User: A tyrosine in a loop stands out at this largely helical site on ATP synthase subunit delta from Bacteroidota. How do swaps in a minibinder change its fit there?

The target: MNVAQRYAKSLLDLAIEQHIAELVYNDLLLINKILNENKDLCIVLQSPIIRNEKKEKIFSEIFAEYIQPLSLNFFTLLLRKSRIVIFKNIVKSYEDFYYEANNILCVNITTAQHFNESLLDKLQSKIHGFFPDKSLKFNENIDEEILGGFVVNFYDYMIDKSIRTKLIQARKQIMRKEYEKKY

The starting binder: MEEEEEEKEEIEEIIRRLEERKKIVKELIEEVKKKGGKDSKPIVVYLKAKIVLIELKIELLRRRQ

Co-folded model of the target and the binder:
Amino acid sequence: MNVAQRYAKSLLDLAIEQHIAELVYNDLLLINKILNENKDLCIVLQSPIIRNEKKEKIFSEIFAEYIQPLSLNFFTLLLRKSRIVIFKNIVKSYEDFYYEANNILCVNITTAQHFNESLLDKLQSKIHGFFPDKSLKFNENIDEEILGGFVVNFYDYMIDKSIRTKLIQARKQIMRKEYEKKY
Amino acid sequence: MEEEEEEKEEIEEIIRRLEERKKIVKELIEEVKKKGGKDSKPIVVYLKAKIVLIELKIELLRRRQ
């Protein structure tokens, strides 16, 4: 495991022991959102000129009333270790471990245009049939560059039924037939 | 000397505008808290971050005097 994964796993294990894994997950999402929306805050918390005690006070004034003590203590540790730069990676790793621990499968569906709900329901039901013992979380994305059809990603698998890919494969088949003709 | 006094006056005016902005943000926080609801928490935290950044900027400006 890399450094971000080790931090995330350690935090999740503690949060599970305290029965607050979801609350801590929501705290990480909140902190990440606020840091993304306030780039000056990121600069301050990462600054080598500002004392760690000051950074901790700043962070606590903003977040302490709204997050779990475990989440606050964890971020304070990151400040003291000067590891804020990997916080986004820690949030992603925590999310992955959290979904795995709760038997949640995250499925990304990409389309060129909005699908009608009937077609999405059929696709989701088919995927659920492959993983009947999982709770599925579907994320819908639009990418016009696939031209049409859909792309489904889950775990390390991809099902690509886009028009973009069909055109690429058709071109390859035409070029191979032209080569075989010559020889 | 005159340049030092002009710089101090410019800094004090910047501080006054920052203090006024801080007051407005504090009032916004109270309005968001009055409405309540589940969506208020991220908004309050965002506004508190703005206040803390304003306070830090004022502190740094006062040290230049």

Advisor: That is target Tyr66, and the binder lays its second helix across it and the neighboring helices. All structures and outcomes here are computed, not measured. Each variant is built on and compared with the template, the best design so far.

User: Tell me whether Ile24→Met affects binding.

Advisor: It seems to: predicted binding improves, making this the template. Neither side chain, on the binder's first helix, steadily touches the target, so contacts don't explain the gain.

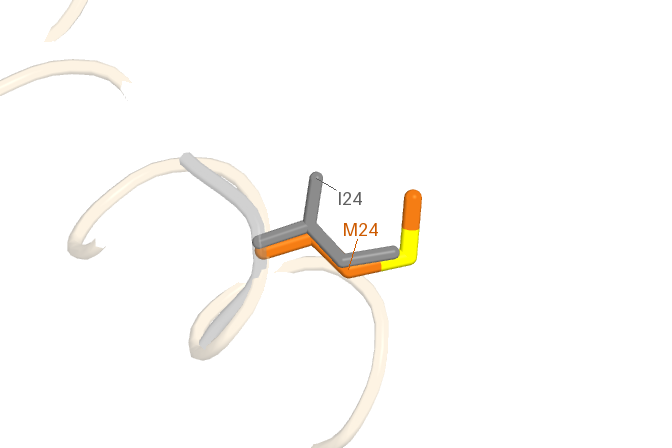
Ile24→Met, with no target residue nearby; close-ups show old side chains gray, new ones orange and target residues blue. Only one of the repeated predictions is pictured each time, with dashes for its possible hydrogen bonds; a bond that most other predictions lack is treated as absent in the text.

User: Is binding lost with Leu53→Glu?

Advisor: Yes, predicted binding declines sharply. Leucine, on the second helix, rests against target Asp40 and Leu41. Glutamate hydrogen-bonds to their backbone, but gives up the Leu41 packing and brings negative charge beside Asp40, probably the greater cost.

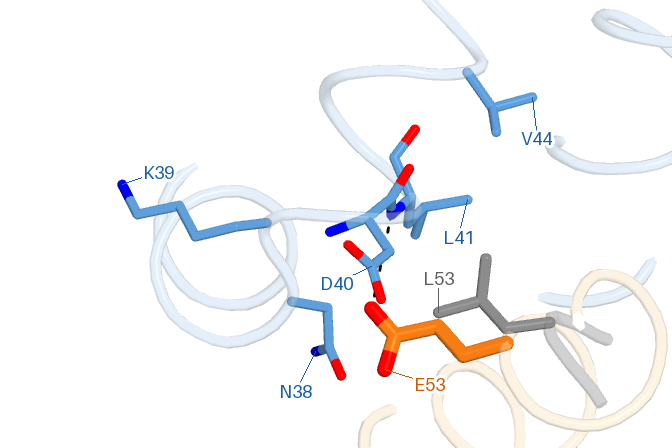
Leu53→Glu near target Asn38, Asp40 and Leu41.

User: Does Lys50→Phe + Leu53→Trp + Leu56→His enhance binding?

Advisor: No, it greatly reduces predicted binding, leaving no reliable placement. The template's Lys50 hydrogen-bonds to target Asn38, while its leucines meet target Asp40, Leu41 and Val44. Three rings may crowd this stretch, though none can be singled out.

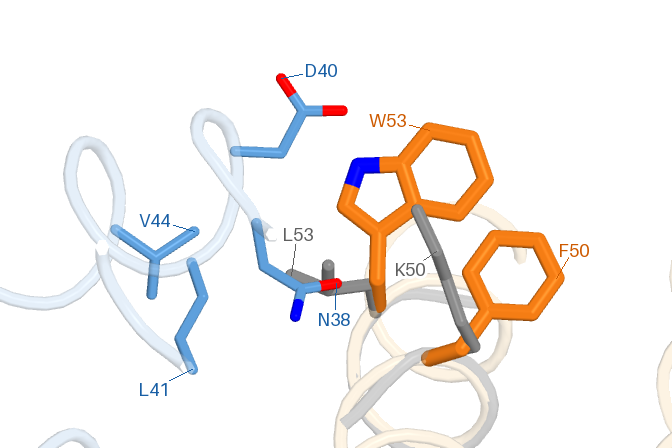
Leu53→Trp + Lys50→Phe, overlaid on the template's pose, near target Asn38, Asp40 and Leu41.

User: Could you check whether Val44→Pro + Leu53→Lys gives the target a stronger partner?

Advisor: No, a weaker one is predicted. Proline keeps valine's contact with target Tyr66, and lysine adds bonds to target Asp40 and Asn38. But binder Lys50 loses its hydrogen bond, and binder Leu56 leaves target Val44. Proline may strain the helix, or charge may suit position 53 poorly.

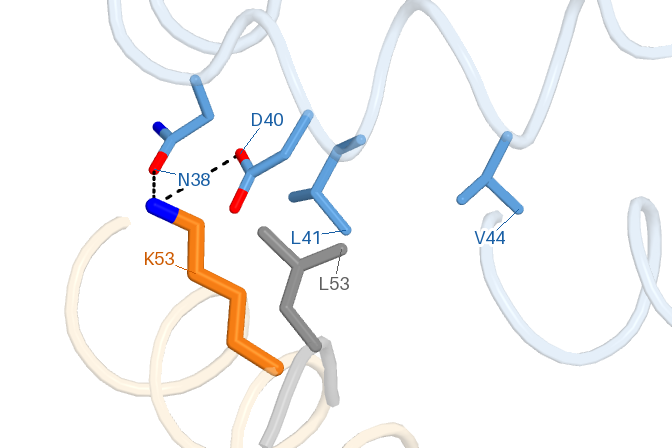
Leu53→Lys among target Asn38, Asp40 and Leu41.

User: Is Ile51→Leu + Leu53→Ile an upgrade?

Advisor: Yes, a predicted upgrade, and both swaps join the template. Position 51 has no lasting target contact, while Ile53 keeps the packing on target Asp40 and Leu41. Binder Lys57 gains a salt bridge to Asp40, as binder Tyr46 and Lys50 loosen from target Asn38. The helix may sit better, but either swap could be responsible.

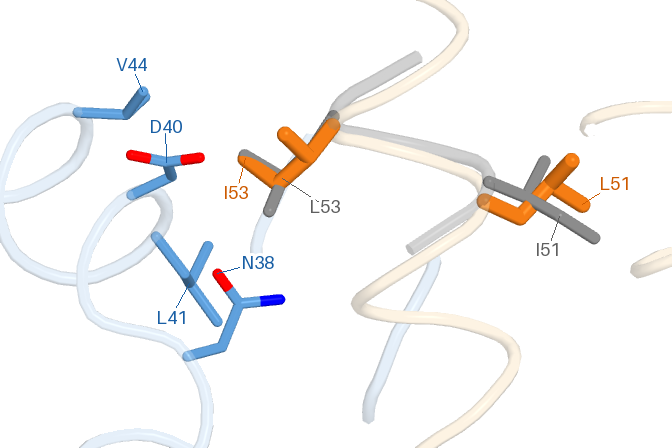
Leu53→Ile + Ile51→Leu, with target Asp40, Leu41 and Val44.

User: Tell me whether Lys50→Ile affects binding.

Advisor: It seems to: modelled binding weakens. Both side chains only graze target Asn38, so contacts reveal little. Lysine may better suit this polar edge.

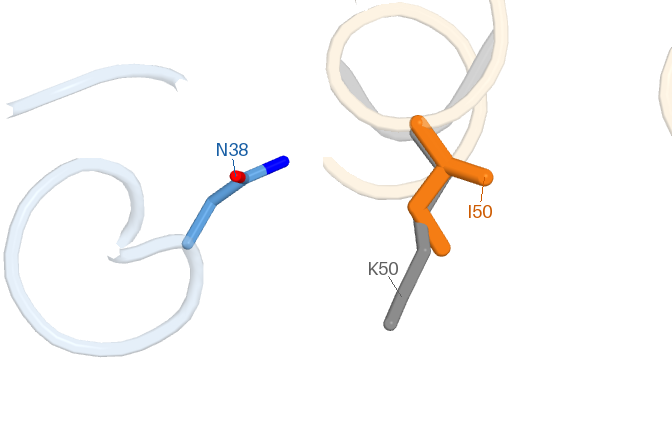
Lys50→Ile beside target Asn38.

User: Is binding lost with Glu5→Gly + Pro42→Thr + Lys50→Ile?

Advisor: Yes, predicted binding declines. Threonine settles against target Leu30, which proline only brushes, and position 5 stays clear of the target. Lys50→Ile is unfavorable alone and could account for the drop.

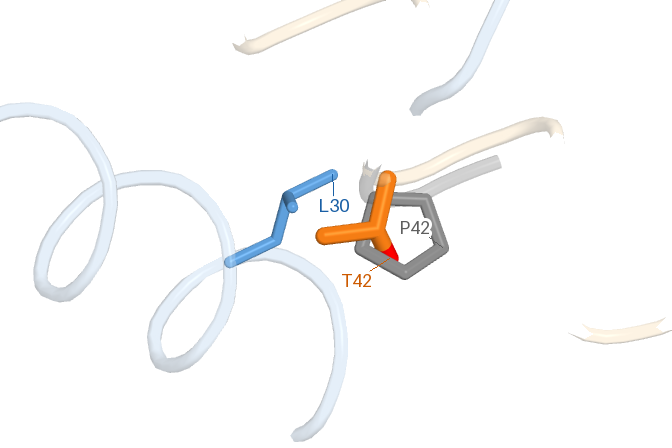
Pro42→Thr beside target Leu30.

User: Does Lys41→Ser + Tyr46→Trp enhance binding?

Advisor: No, it sharply reduces expected binding. Serine still touches target Tyr66 but lacks lysine's hydrogen bond to its backbone. Tryptophan adds target Ile34 to tyrosine's contact with target Glu37, while binder Lys48 loses its bond to the target Glu61 backbone. Those two lost anchors may outweigh the extra packing.

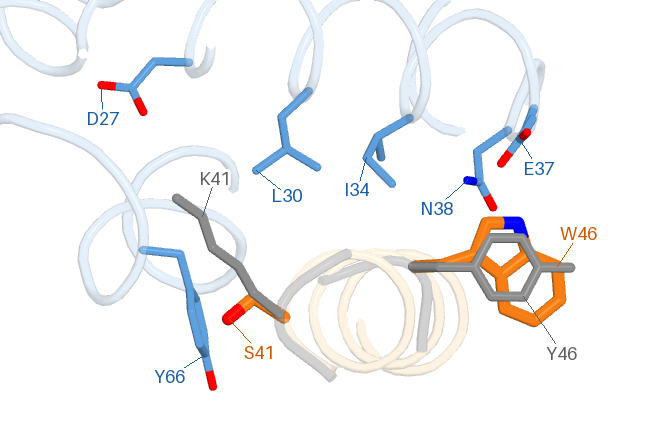
Tyr46→Trp + Lys41→Ser near target Ile34, Glu37 and Tyr66.

User: Would Val45→Met + Val52→Phe give the target a stronger partner?

Advisor: No, a far weaker one is predicted, with no dependable pose. Binder Val45 nestles against target Ile34, Phe63 and Tyr66, and binder Val52 against target Ile58 and Ile62. These hydrophobic spots probably lack room for one or both larger replacements.

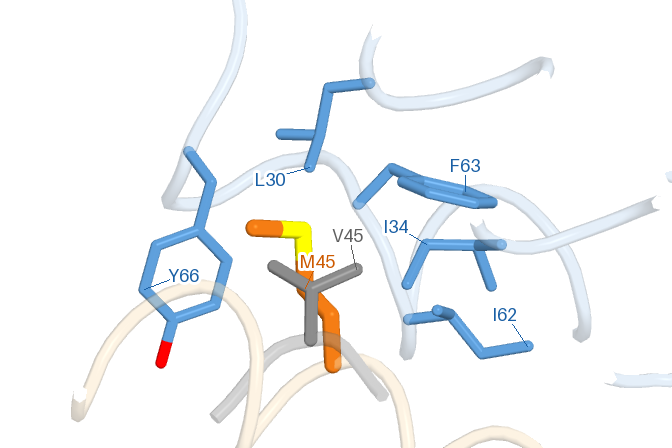
Val45→Met among target Ile34, Phe63 and Tyr66.

User: Is Lys41→Trp + Ala49→Lys an upgrade?

Advisor: No, a large predicted downgrade, and the binder's placement becomes uncertain. Tryptophan removes the lysine that bonds to target Tyr66. Binder Ala49 lies against target Ile62, where a long, charged side chain plausibly fits badly.

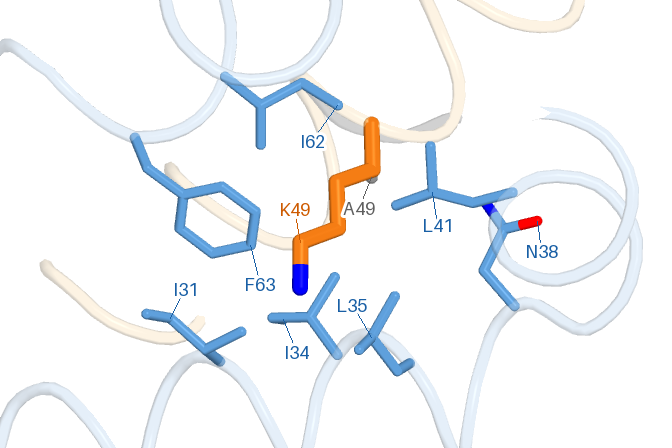
Ala49→Lys, overlaid on the template's pose, near target Ile34, Leu41 and Ile62.

User: Tell me whether Met1→Asn + Pro42→Thr + Val44→Ile affects binding.

Advisor: It seems to: computed binding improves, and all three carry forward. Threonine engages target Leu30 and Lys33 where proline made only glancing contacts, and isoleucine keeps valine's hold on target Tyr66. Position 1 makes no steady contact. Fuller packing may help, though no swap is isolated.

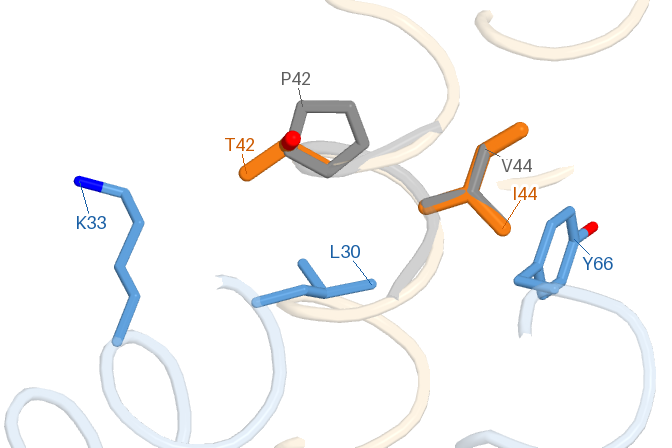
Pro42→Thr + Val44→Ile against target Leu30, Lys33 and Tyr66.

User: Is binding lost with Leu56→Lys + Glu59→Arg?

Advisor: Yes, predicted binding declines steeply. Leucine covers target Val44 and Ile58, whereas lysine keeps only Val44. Arginine replaces a salt bridge to target Lys54 with like charges side by side. Both changes likely hurt.

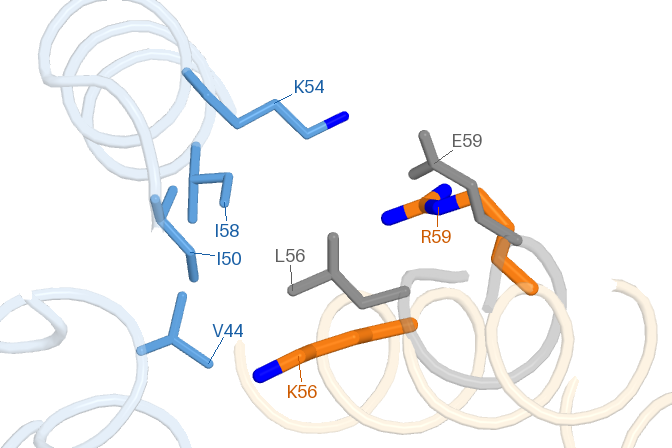
Leu56→Lys + Glu59→Arg near target Val44, Lys54 and Ile58.

User: Does Val32→Ala enhance binding?

Advisor: No, predicted binding is essentially unaltered, so the template stays. Neither residue at this first-helix position has a steady target contact.

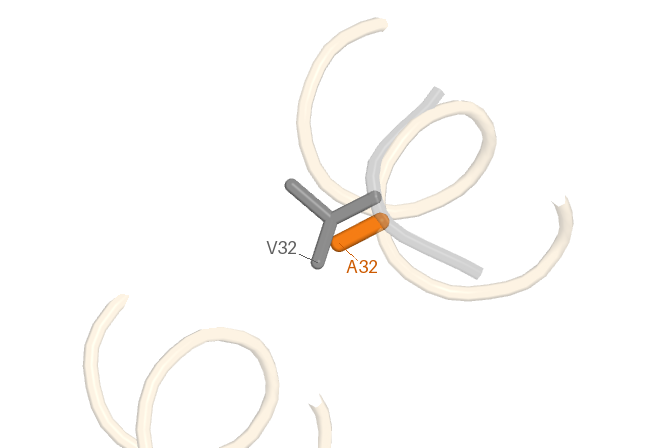
Val32→Ala, with no target residue close enough to draw.

User: Could you check whether Lys48→Arg + Lys57→Tyr + Glu59→Met makes a stronger partner?

Advisor: No, a weaker one is expected. Arginine reproduces lysine's contacts with target Glu61, Ile62 and Glu65. Tyrosine hydrogen-bonds to target Asp40, which Lys57 now only skims. Methionine forfeits the salt bridge to target Lys54, the likeliest cost.

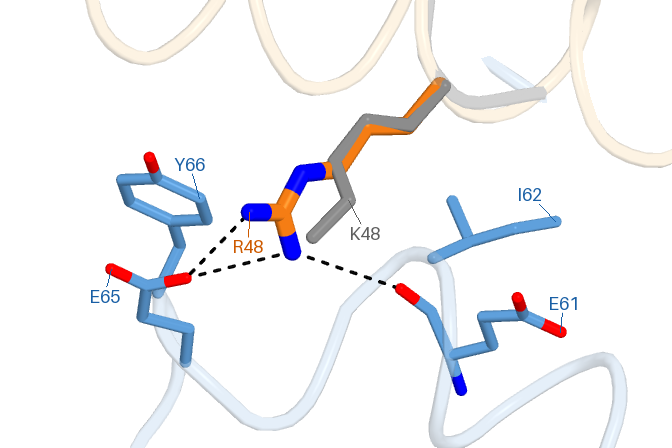
Lys48→Arg beside target Glu61, Ile62 and Glu65.

User: Is Tyr46→Trp + Val52→Gly an upgrade?

Advisor: No, a large predicted downgrade. Tryptophan keeps target Ile34 but loses target Glu37, and glycine gives up nearly all of valine's packing on target Ile58 and Ile62. Glycine probably leaves a gap and loosens the helix. Binder Lys48 also loses its backbone bond, as in the other Trp46 variant, so tryptophan may contribute.

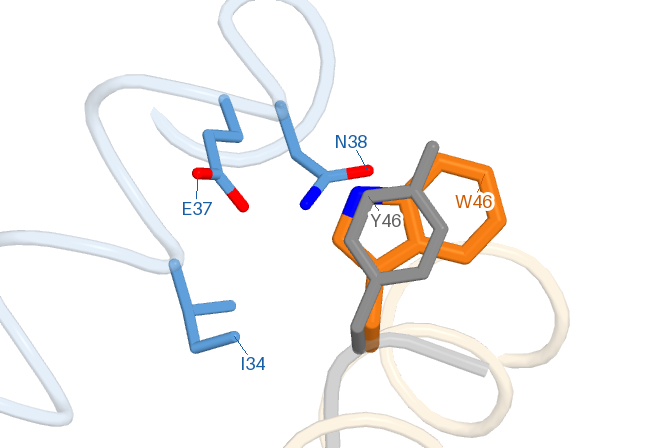
Tyr46→Trp near target Ile34, Glu37 and Asn38.

User: Tell me whether Lys35→Arg + Ile43→Asn + Glu55→Lys affects binding.

Advisor: It doesn't appear to in the predictions, and the template stays. Binder positions 35 and 43 have no steady target contact. Lys55 gains a salt bridge to target Glu61, perhaps too exposed to water to add much.

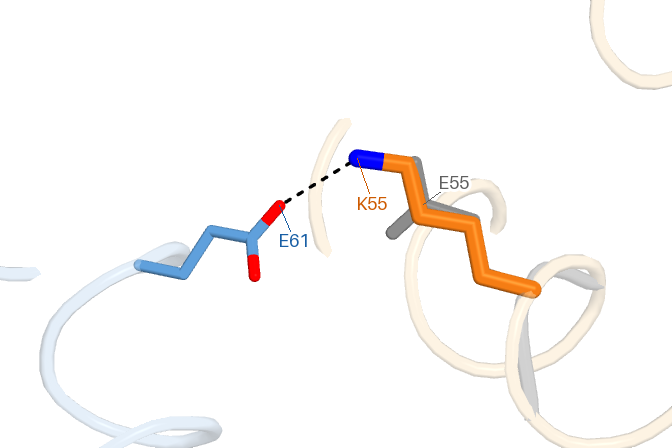
Glu55→Lys beside target Glu61.

User: Is binding lost with Lys33→Arg + Ile53→Tyr?

Advisor: Yes, predicted binding falls a long way. Arginine, on the first helix, bonds to target Glu65 and Tyr66, where lysine scarcely reaches Tyr66. Tyrosine keeps isoleucine's contact with target Asp40 but loses target Leu41, suggesting the ring cannot fill that spot.

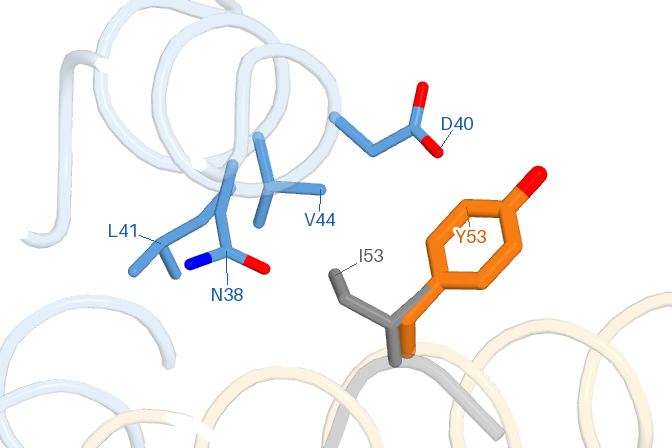
Ile53→Tyr near target Asp40, Leu41 and Val44.

User: Which design is best overall?

Advisor: The one carrying Met1→Asn + Ile24→Met + Pro42→Thr + Val44→Ile + Ile51→Leu + Leu53→Ile. It has a confidently modelled interface and far better predicted binding than the start.

Its sequence: NEEEEEEKEEIEEIIRRLEERKKMVKELIEEVKKKGGKDSKTIIVYLKAKLVIIELKIELLRRRQ

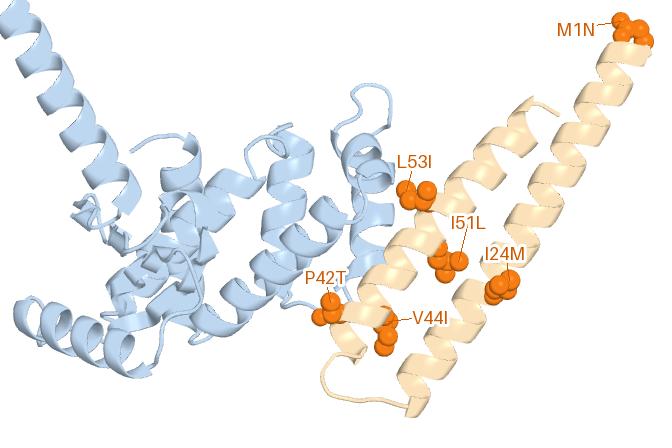
The final complex, target pale blue and binder pale orange, with side chains that differ from the start as orange spheres.

User: So what does this target want from a binder?

Advisor: The predictions favor a helix with a compact, nonpolar face. Binder Val45, Ala49 and Val52 cover target Ile34, Ile58, Ile62 and Phe63, while binder Ile53 and Leu56 cover target Leu41 and Val44. Toward one end, binder Thr42 meets target Leu30, Ile44 meets target Tyr66, and Tyr46 spans target Ile34 and Glu37.

Around that face, they favor binder Lys41 and Lys48 bonding to the backbone of target Tyr66 and Glu61, Lys48 also pairing with target Glu65, and an acid at binder position 59 opposite target Lys54. Lysine is preferred to isoleucine at binder position 50.

They disfavor charges or large rings at binder position 53, bulk at 45, 49 or 52, glycine at 52 and tryptophan at 46, though most of that evidence comes from combined swaps. Extra polar bonds are not expected to make up for lost hydrophobic packing.